Designing a minibinder against a bacterial mannose-6-phosphate isomerase

The target is a bacterial mannose-6-phosphate isomerase of the cupin superfamily.

Target sequence: MKTNILQKFELFNDHWSPKIIGELNGQQLKLAKVKGDFVWHDHANEDELFLVYKGTLFLDFRDRETVELNPGDFYIVPKGVQHFPRTKNGMEVWLLLLEPASTKHTGEEKTELTVEECEWI

Starting binder: GPLTEAEKRAINRRIAALERRVERLRVSINANDDEGGPGADREARRLLRLLMRVFRAINALKRRLRAS

Structure prediction before any mutation:
Amino acid sequence: MKTNILQKFELFNDHWSPKIIGELNGQQLKLAKVKGDFVWHDHANEDELFLVYKGTLFLDFRDRETVELNPGDFYIVPKGVQHFPRTKNGMEVWLLLLEPASTKHTGEEKTELTVEECEWI
Amino acid sequence: GPLTEAEKRAINRRIAALERRVERLRVSINANDDEGGPGADREARRLLRLLMRVFRAINALKRRLRAS
Repeated sequence: MKTNILQKFELFNDHWSPKIIGELNGQQLKLAKVKGDFVWHDHANEDELFLVYKGTLFLDFRDRETVELNPGDFYIVPKGVQHFPRTKNGMEVWLLLLEPASTKHTGEEKTELTVEECEWI
Repeated sequence: GPLTEAEKRAINRRIAALERRVERLRVSINANDDEGGPGADREARRLLRLLMRVFRAINALKRRLRAS
């Protein structure tokens, strides 16, 4: 089914709460609106793609230079790499994310505490 | 239904309290990362899950304000 990403972004205003818009080959396409600073974290078993649709995202790393992503840019954070997402001047940024459907921030372990899934839209 | 001004103020106070909780969680996440050791990865996942729940609560309250 044809999907318009801008129309999907209009369905939510939540920040830091990714929404699933599709799935292919075990990977999920997600949209997120983010604003301000997140936290240092990594995903032990999954690579994660960040693509910017609107605004400017910085990804800080412990082991490499900060990456600046403007609209149309993407970066794939390899599994196990600590990163810190933050938005330029605290402004809202619109992201497309791509990562495996089984991706949880808990990695290898699935428990009743880790089963909370992103909303489909 | 429509929110009174008193209700809007109460919701904004709850949001502010949750935002302070976000800040405390950031501190805990950083402290856990600095210490490391056995169980640090499990604790990091627990703290991140809790942080995501707090963001969801903030988002829900902000939706109530926008609907008013």

Every structure and every effect on binding described here is predicted by computation, not measured.

Problem: What happens when R26T shortens an arginine on the binder's first helix?

Solution: Predicted binding is greatly reduced. R26 hydrogen-bonds to the backbone of target D37 and F38, whereas threonine only rests against target V39. It is probably too short to reach those backbone groups. The starting design remains the incumbent, the best design so far.

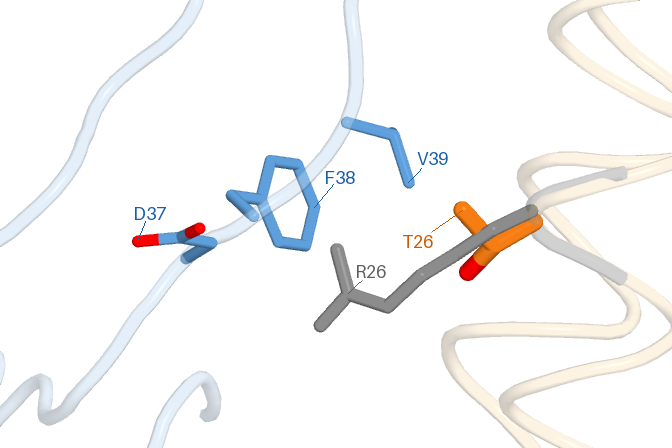
R26T beside target D37, F38 and V39, with the old side chain gray, the new one orange and target residues blue. These views use one predicted model apiece and draw its polar contacts as dashes; the discussion ignores those that don't recur across predictions.

Problem: On the second helix, F55Y adds a hydroxyl to a ring. Does it matter?

Solution: The edit is expected to hurt badly. F55 lies against the aromatic target residues W16 and F38. The variant cannot be placed reliably on the target, so its contacts offer no explanation.

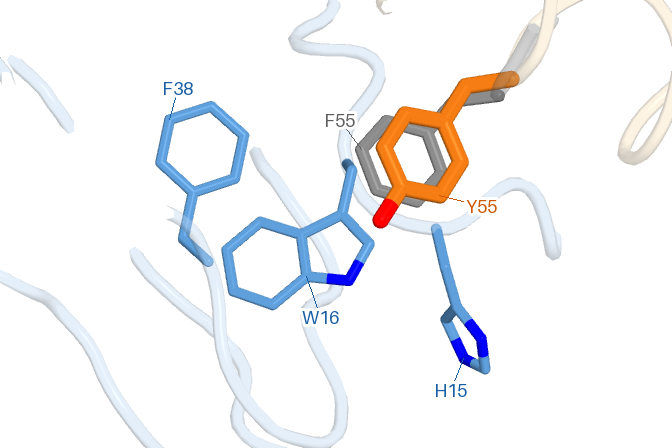
F55Y, overlaid on the incumbent's pose, near target H15, W16 and F38.

Problem: How do L51Q and R66P, both on the second helix, fare together?

Solution: Predicted binding falls steeply. In the incumbent, L51 touches target V39 and R66 touches target N13, but the variant has no dependable pose. Glutamine makes a nonpolar contact polar, and proline tends to disrupt helices, so either could be responsible.

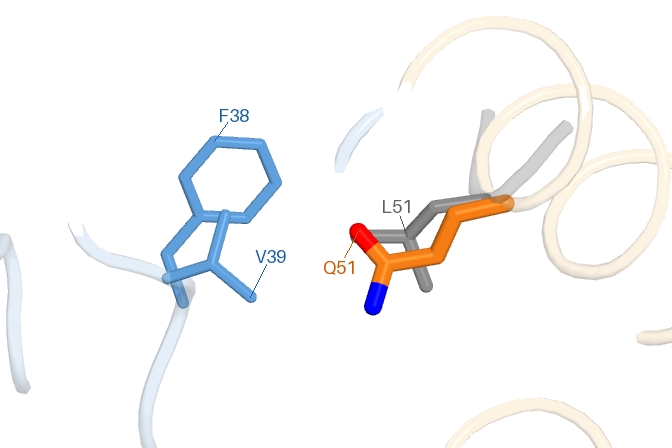
L51Q, overlaid on the incumbent's pose, near target F38 and V39.

Problem: What if L51E alone puts an acid at that position?

Solution: Predicted binding is reduced. The contact with target V39 gives way to a salt bridge with target K8, and the binder sits differently. The new charge pair apparently does not make up for the original arrangement.

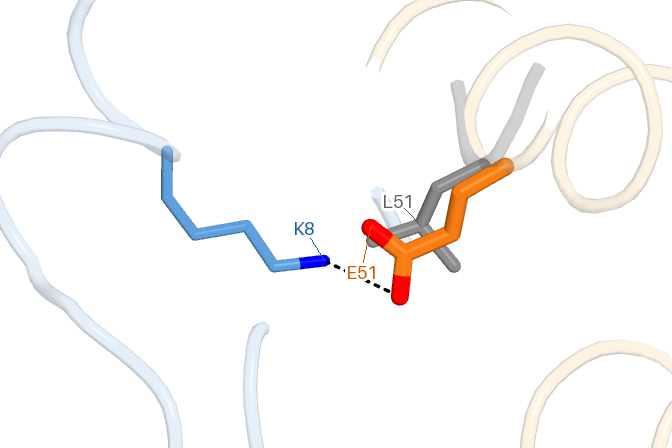
L51E and target K8, with the old binder overlaid on the new pose.

Problem: L48M and L51I keep two second-helix positions hydrophobic. What follows?

Solution: Predicted binding is essentially unchanged, and the incumbent stays. M48 retains leucine's contact with target F38 and also reaches target V39 and H41, while I51 only grazes V39. A gain at one position may offset a loss at the other.

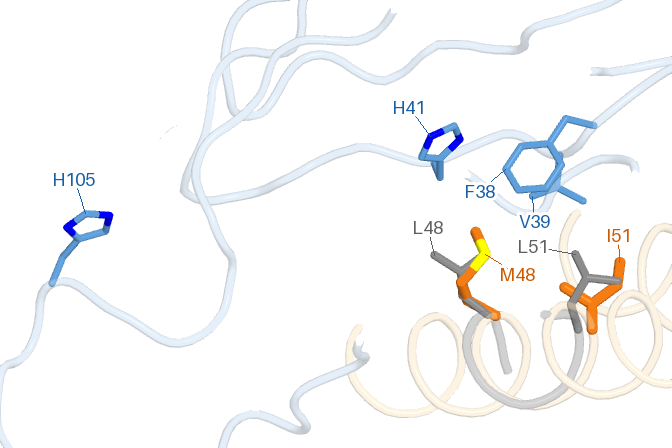
L48M and L51I with target F38, V39, H41 and H105.

Problem: Suppose F55Y returns alongside R49Y on the same helix. What should we expect?

Solution: The pair is expected neither to help nor to hurt, and is not kept. Y55 lies against target W16 and F38, as phenylalanine does. Y49 keeps arginine's contact with target L113 but loses target T114. Tyrosine can therefore fit at position 55, though the contacts do not explain why it fares so differently alone.

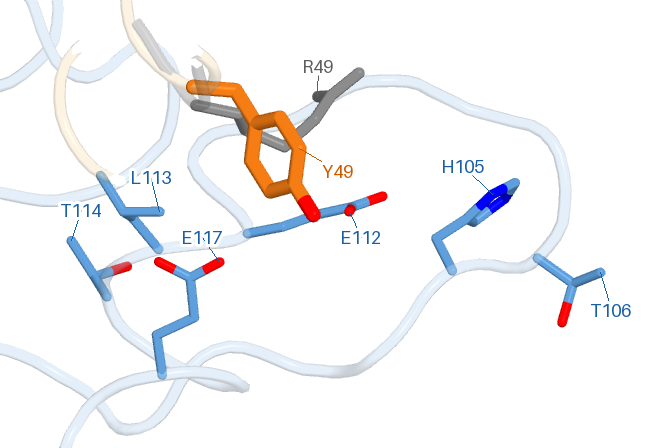
R49Y among target residues including H105, L113 and T114.

Problem: And if R49Y is paired with R26V on the first helix?

Solution: This combination is expected to hurt severely. Y49 preserves the contacts with target L113 and T114 and adds a hydrogen bond to the T114 backbone. V26 touches target V39 but gives up the bonds to target D37 and F38. The resemblance to R26T makes position 26 the likelier cause.

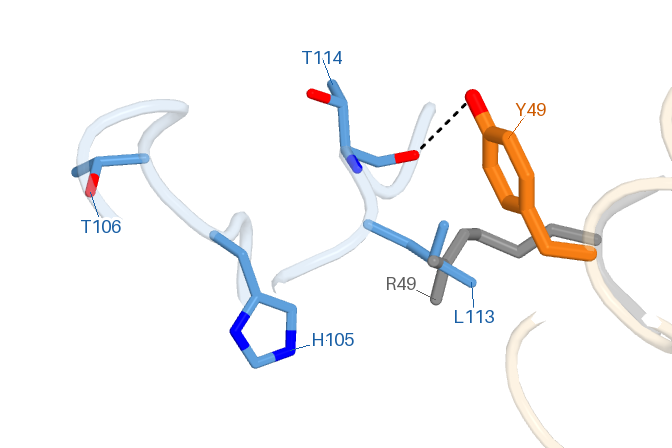
R49Y with target H105, T106, L113 and T114.

Problem: R45L removes a charge from the second helix, and L48S introduces a small polar side chain. What is the result?

Solution: There is a large drop in predicted binding. The incumbent's R45 forms a salt bridge with target E109, and its L48 leans on target F38. The variant finds no trustworthy placement. Leucine cannot pair with an acid and serine covers little of a ring, but the two effects cannot be separated.

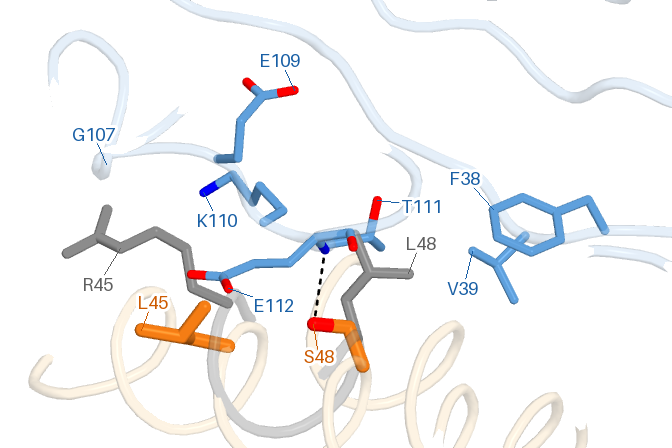
R45L and L48S near target residues including F38, V39 and E109.

Problem: What about R45H with N59L, farther along that helix?

Solution: Predicted binding is sharply reduced. Binder N59 touches target D14 and hydrogen-bonds to the backbone of target H15, a bond that leucine's side chain cannot make. Histidine, short and mostly neutral, is also a poor stand-in for arginine opposite target E109. With the variant's pose uncertain, both explanations are tentative.

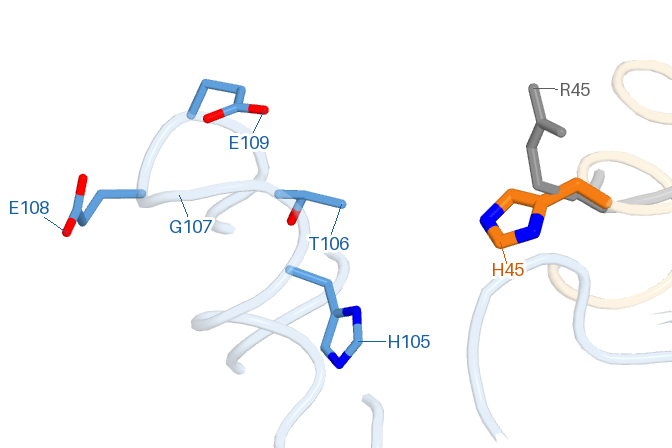
R45H beside the target stretch from H105 to E109.

Problem: R26K exchanges one long, positive side chain for another on the first helix. Does the target distinguish them?

Solution: Predicted binding is improved, and this variant becomes the incumbent. Lysine keeps the hydrogen bond to the backbone of target D37, drops the one to target F38 and settles against target V39. It may suit this loop because it combines a far-reaching donor with the nonpolar contact that threonine and valine offer alone.

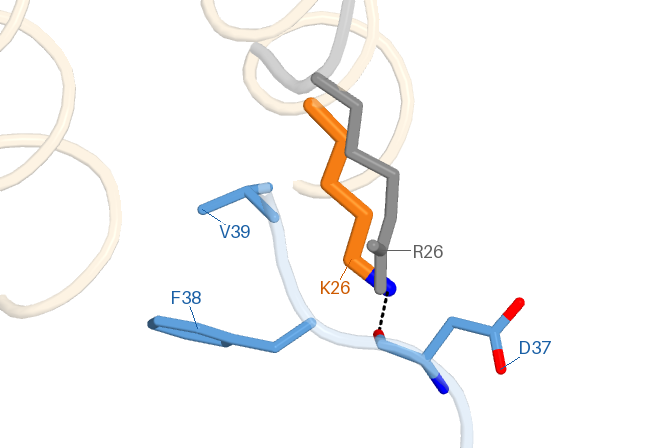
R26K with target D37, F38 and V39.

Problem: With K26 in place, L51F and F55M move the aromatic ring one turn along the second helix. How does that go?

Solution: The move is expected to hurt a great deal. Position 51 switches from target V39 to target F38, while M55 keeps target W16 but loses F38. A ring spanning both target aromatics from position 55 may be important, although neither edit is tested alone.

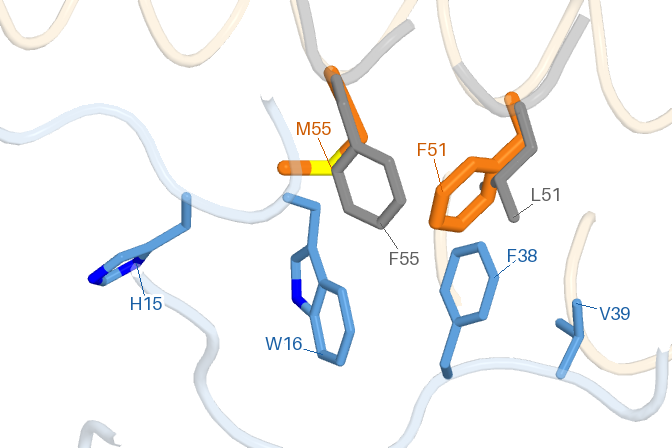
F55M and L51F with target H15, W16, F38 and V39.

Problem: What does trimming a second-helix arginine with R56A do?

Solution: It leaves predicted binding about level, and R56 stays. The arginine only brushes target S17 and E116, and alanine makes no lasting contact, so there seems to be little to lose.

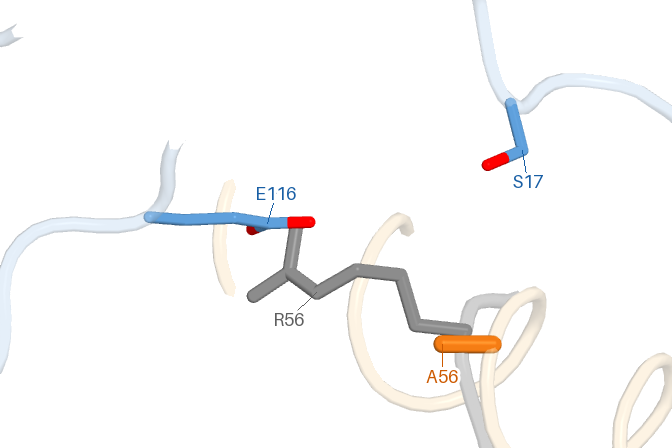
R56A near target S17 and E116.

Problem: R45K and L50V are conservative edits on the second helix. Do they register?

Solution: Together they are expected to help, and both join K26 in the incumbent. Neither position holds a steady contact with the target before or after, since R45 already lacks its salt bridge in the K26 design. Elsewhere, binder N30 gains contact with target V39 and binder D33 with target W40, while binder L51 leaves V39. A small shift in seating is plausible, but neither edit can be credited alone.

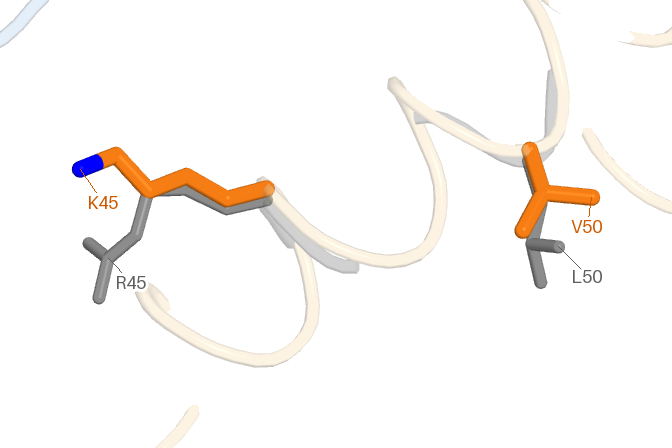
R45K and L50V, with no target residue close enough to be drawn.

Problem: How does the first helix respond to K26H?

Solution: Predicted binding is much reduced. Histidine touches target D37 and V39 but lacks lysine's backbone hydrogen bond. Binder N30 also loses its contact with V39 and a hydrogen bond to the backbone of target W40. Binder D33 parts from W40, and binder L51 returns to V39. As with threonine and valine, packing at position 26 seems unable to replace the bond.

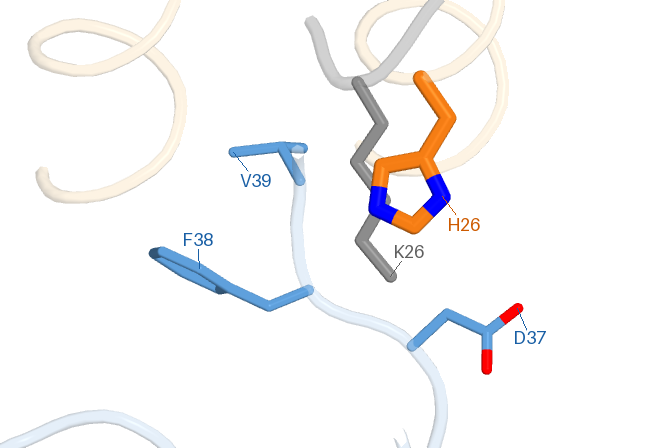
K26H with target D37, F38 and V39.

Problem: D33A takes an acid off the first helix. What is the consequence?

Solution: The edit is expected to help, and is carried forward. D33 rests on target W40 and forms a salt bridge with target R62, whereas alanine just skims these two and target Q82. Meanwhile, binder K45 gains a salt bridge with target D42, and binder L51 loses contact with target F38. Perhaps the aspartate's bridge does not repay the cost of shedding water from its charge.

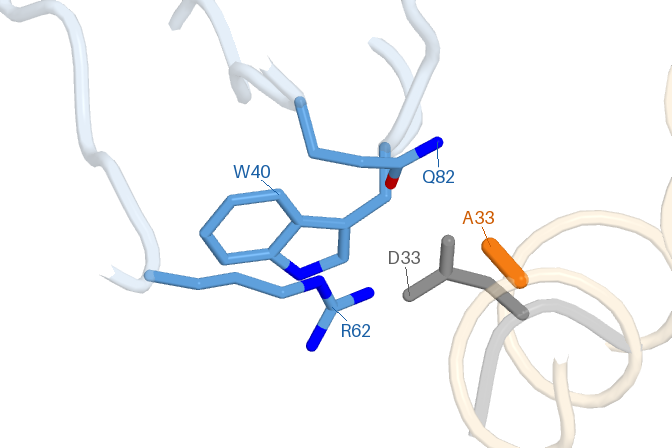
D33A with target W40, R62 and Q82.

Problem: And what comes of R63A, late in the second helix?

Solution: Predicted binding is about the same, so the incumbent keeps R63. Its salt bridge with target D14 disappears, and alanine puts nothing in its place. That charge pair probably contributes little, as is common where water competes for both partners.

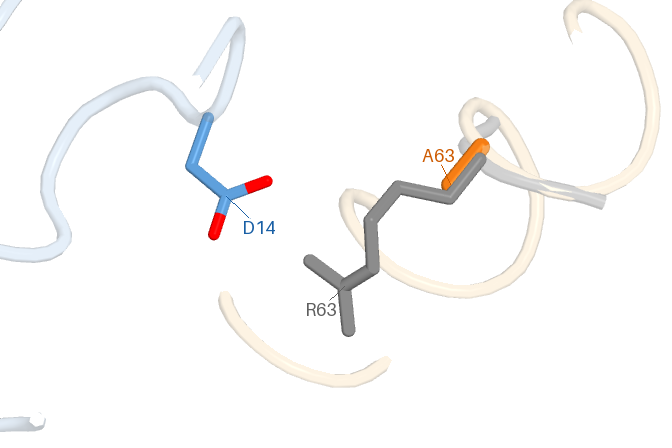
R63A beside target D14.

The best design overall carries R26K, D33A, R45K and L50V. Its predicted binding is greatly improved over the start, and its interface is modelled with confidence.

Final binder: GPLTEAEKRAINRRIAALERRVERLKVSINANADEGGPGADREAKRLLRVLMRVFRAINALKRRLRAS

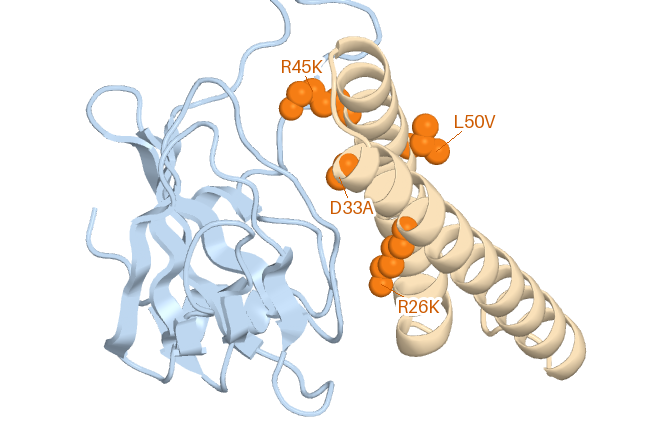
The final complex, with the target pale blue, the binder pale orange and the side chains that differ from the start as orange spheres.

What, then, does this target want? On the binder's first helix, the predictions favor a long donor at position 26 that reaches the backbone of target D37, with lysine ahead of arginine. Binder I29 and N30 lie against target V39, and N30 also bonds to the backbone of target W40. Alanine is preferred to aspartate at position 33, and in the final model binder D34 pairs with target R62.

On the second helix, the favored design covers target F38 with hydrophobic L48, M52 and F55, the last also meeting target W16. Binder N59 bonds to the backbone of target H15, and K45, adopted together with V50, pairs with target D42. The arginines at binder positions 56 and 63 form salt bridges in the final model, yet each appears dispensable where tested.

The predictions argue against threonine, valine or histidine at binder position 26 and glutamate at 51, and they make phenylalanine the safest choice at 55. On the weaker evidence of paired edits, they also discourage serine at 48, leucine at 59 and proline at 66.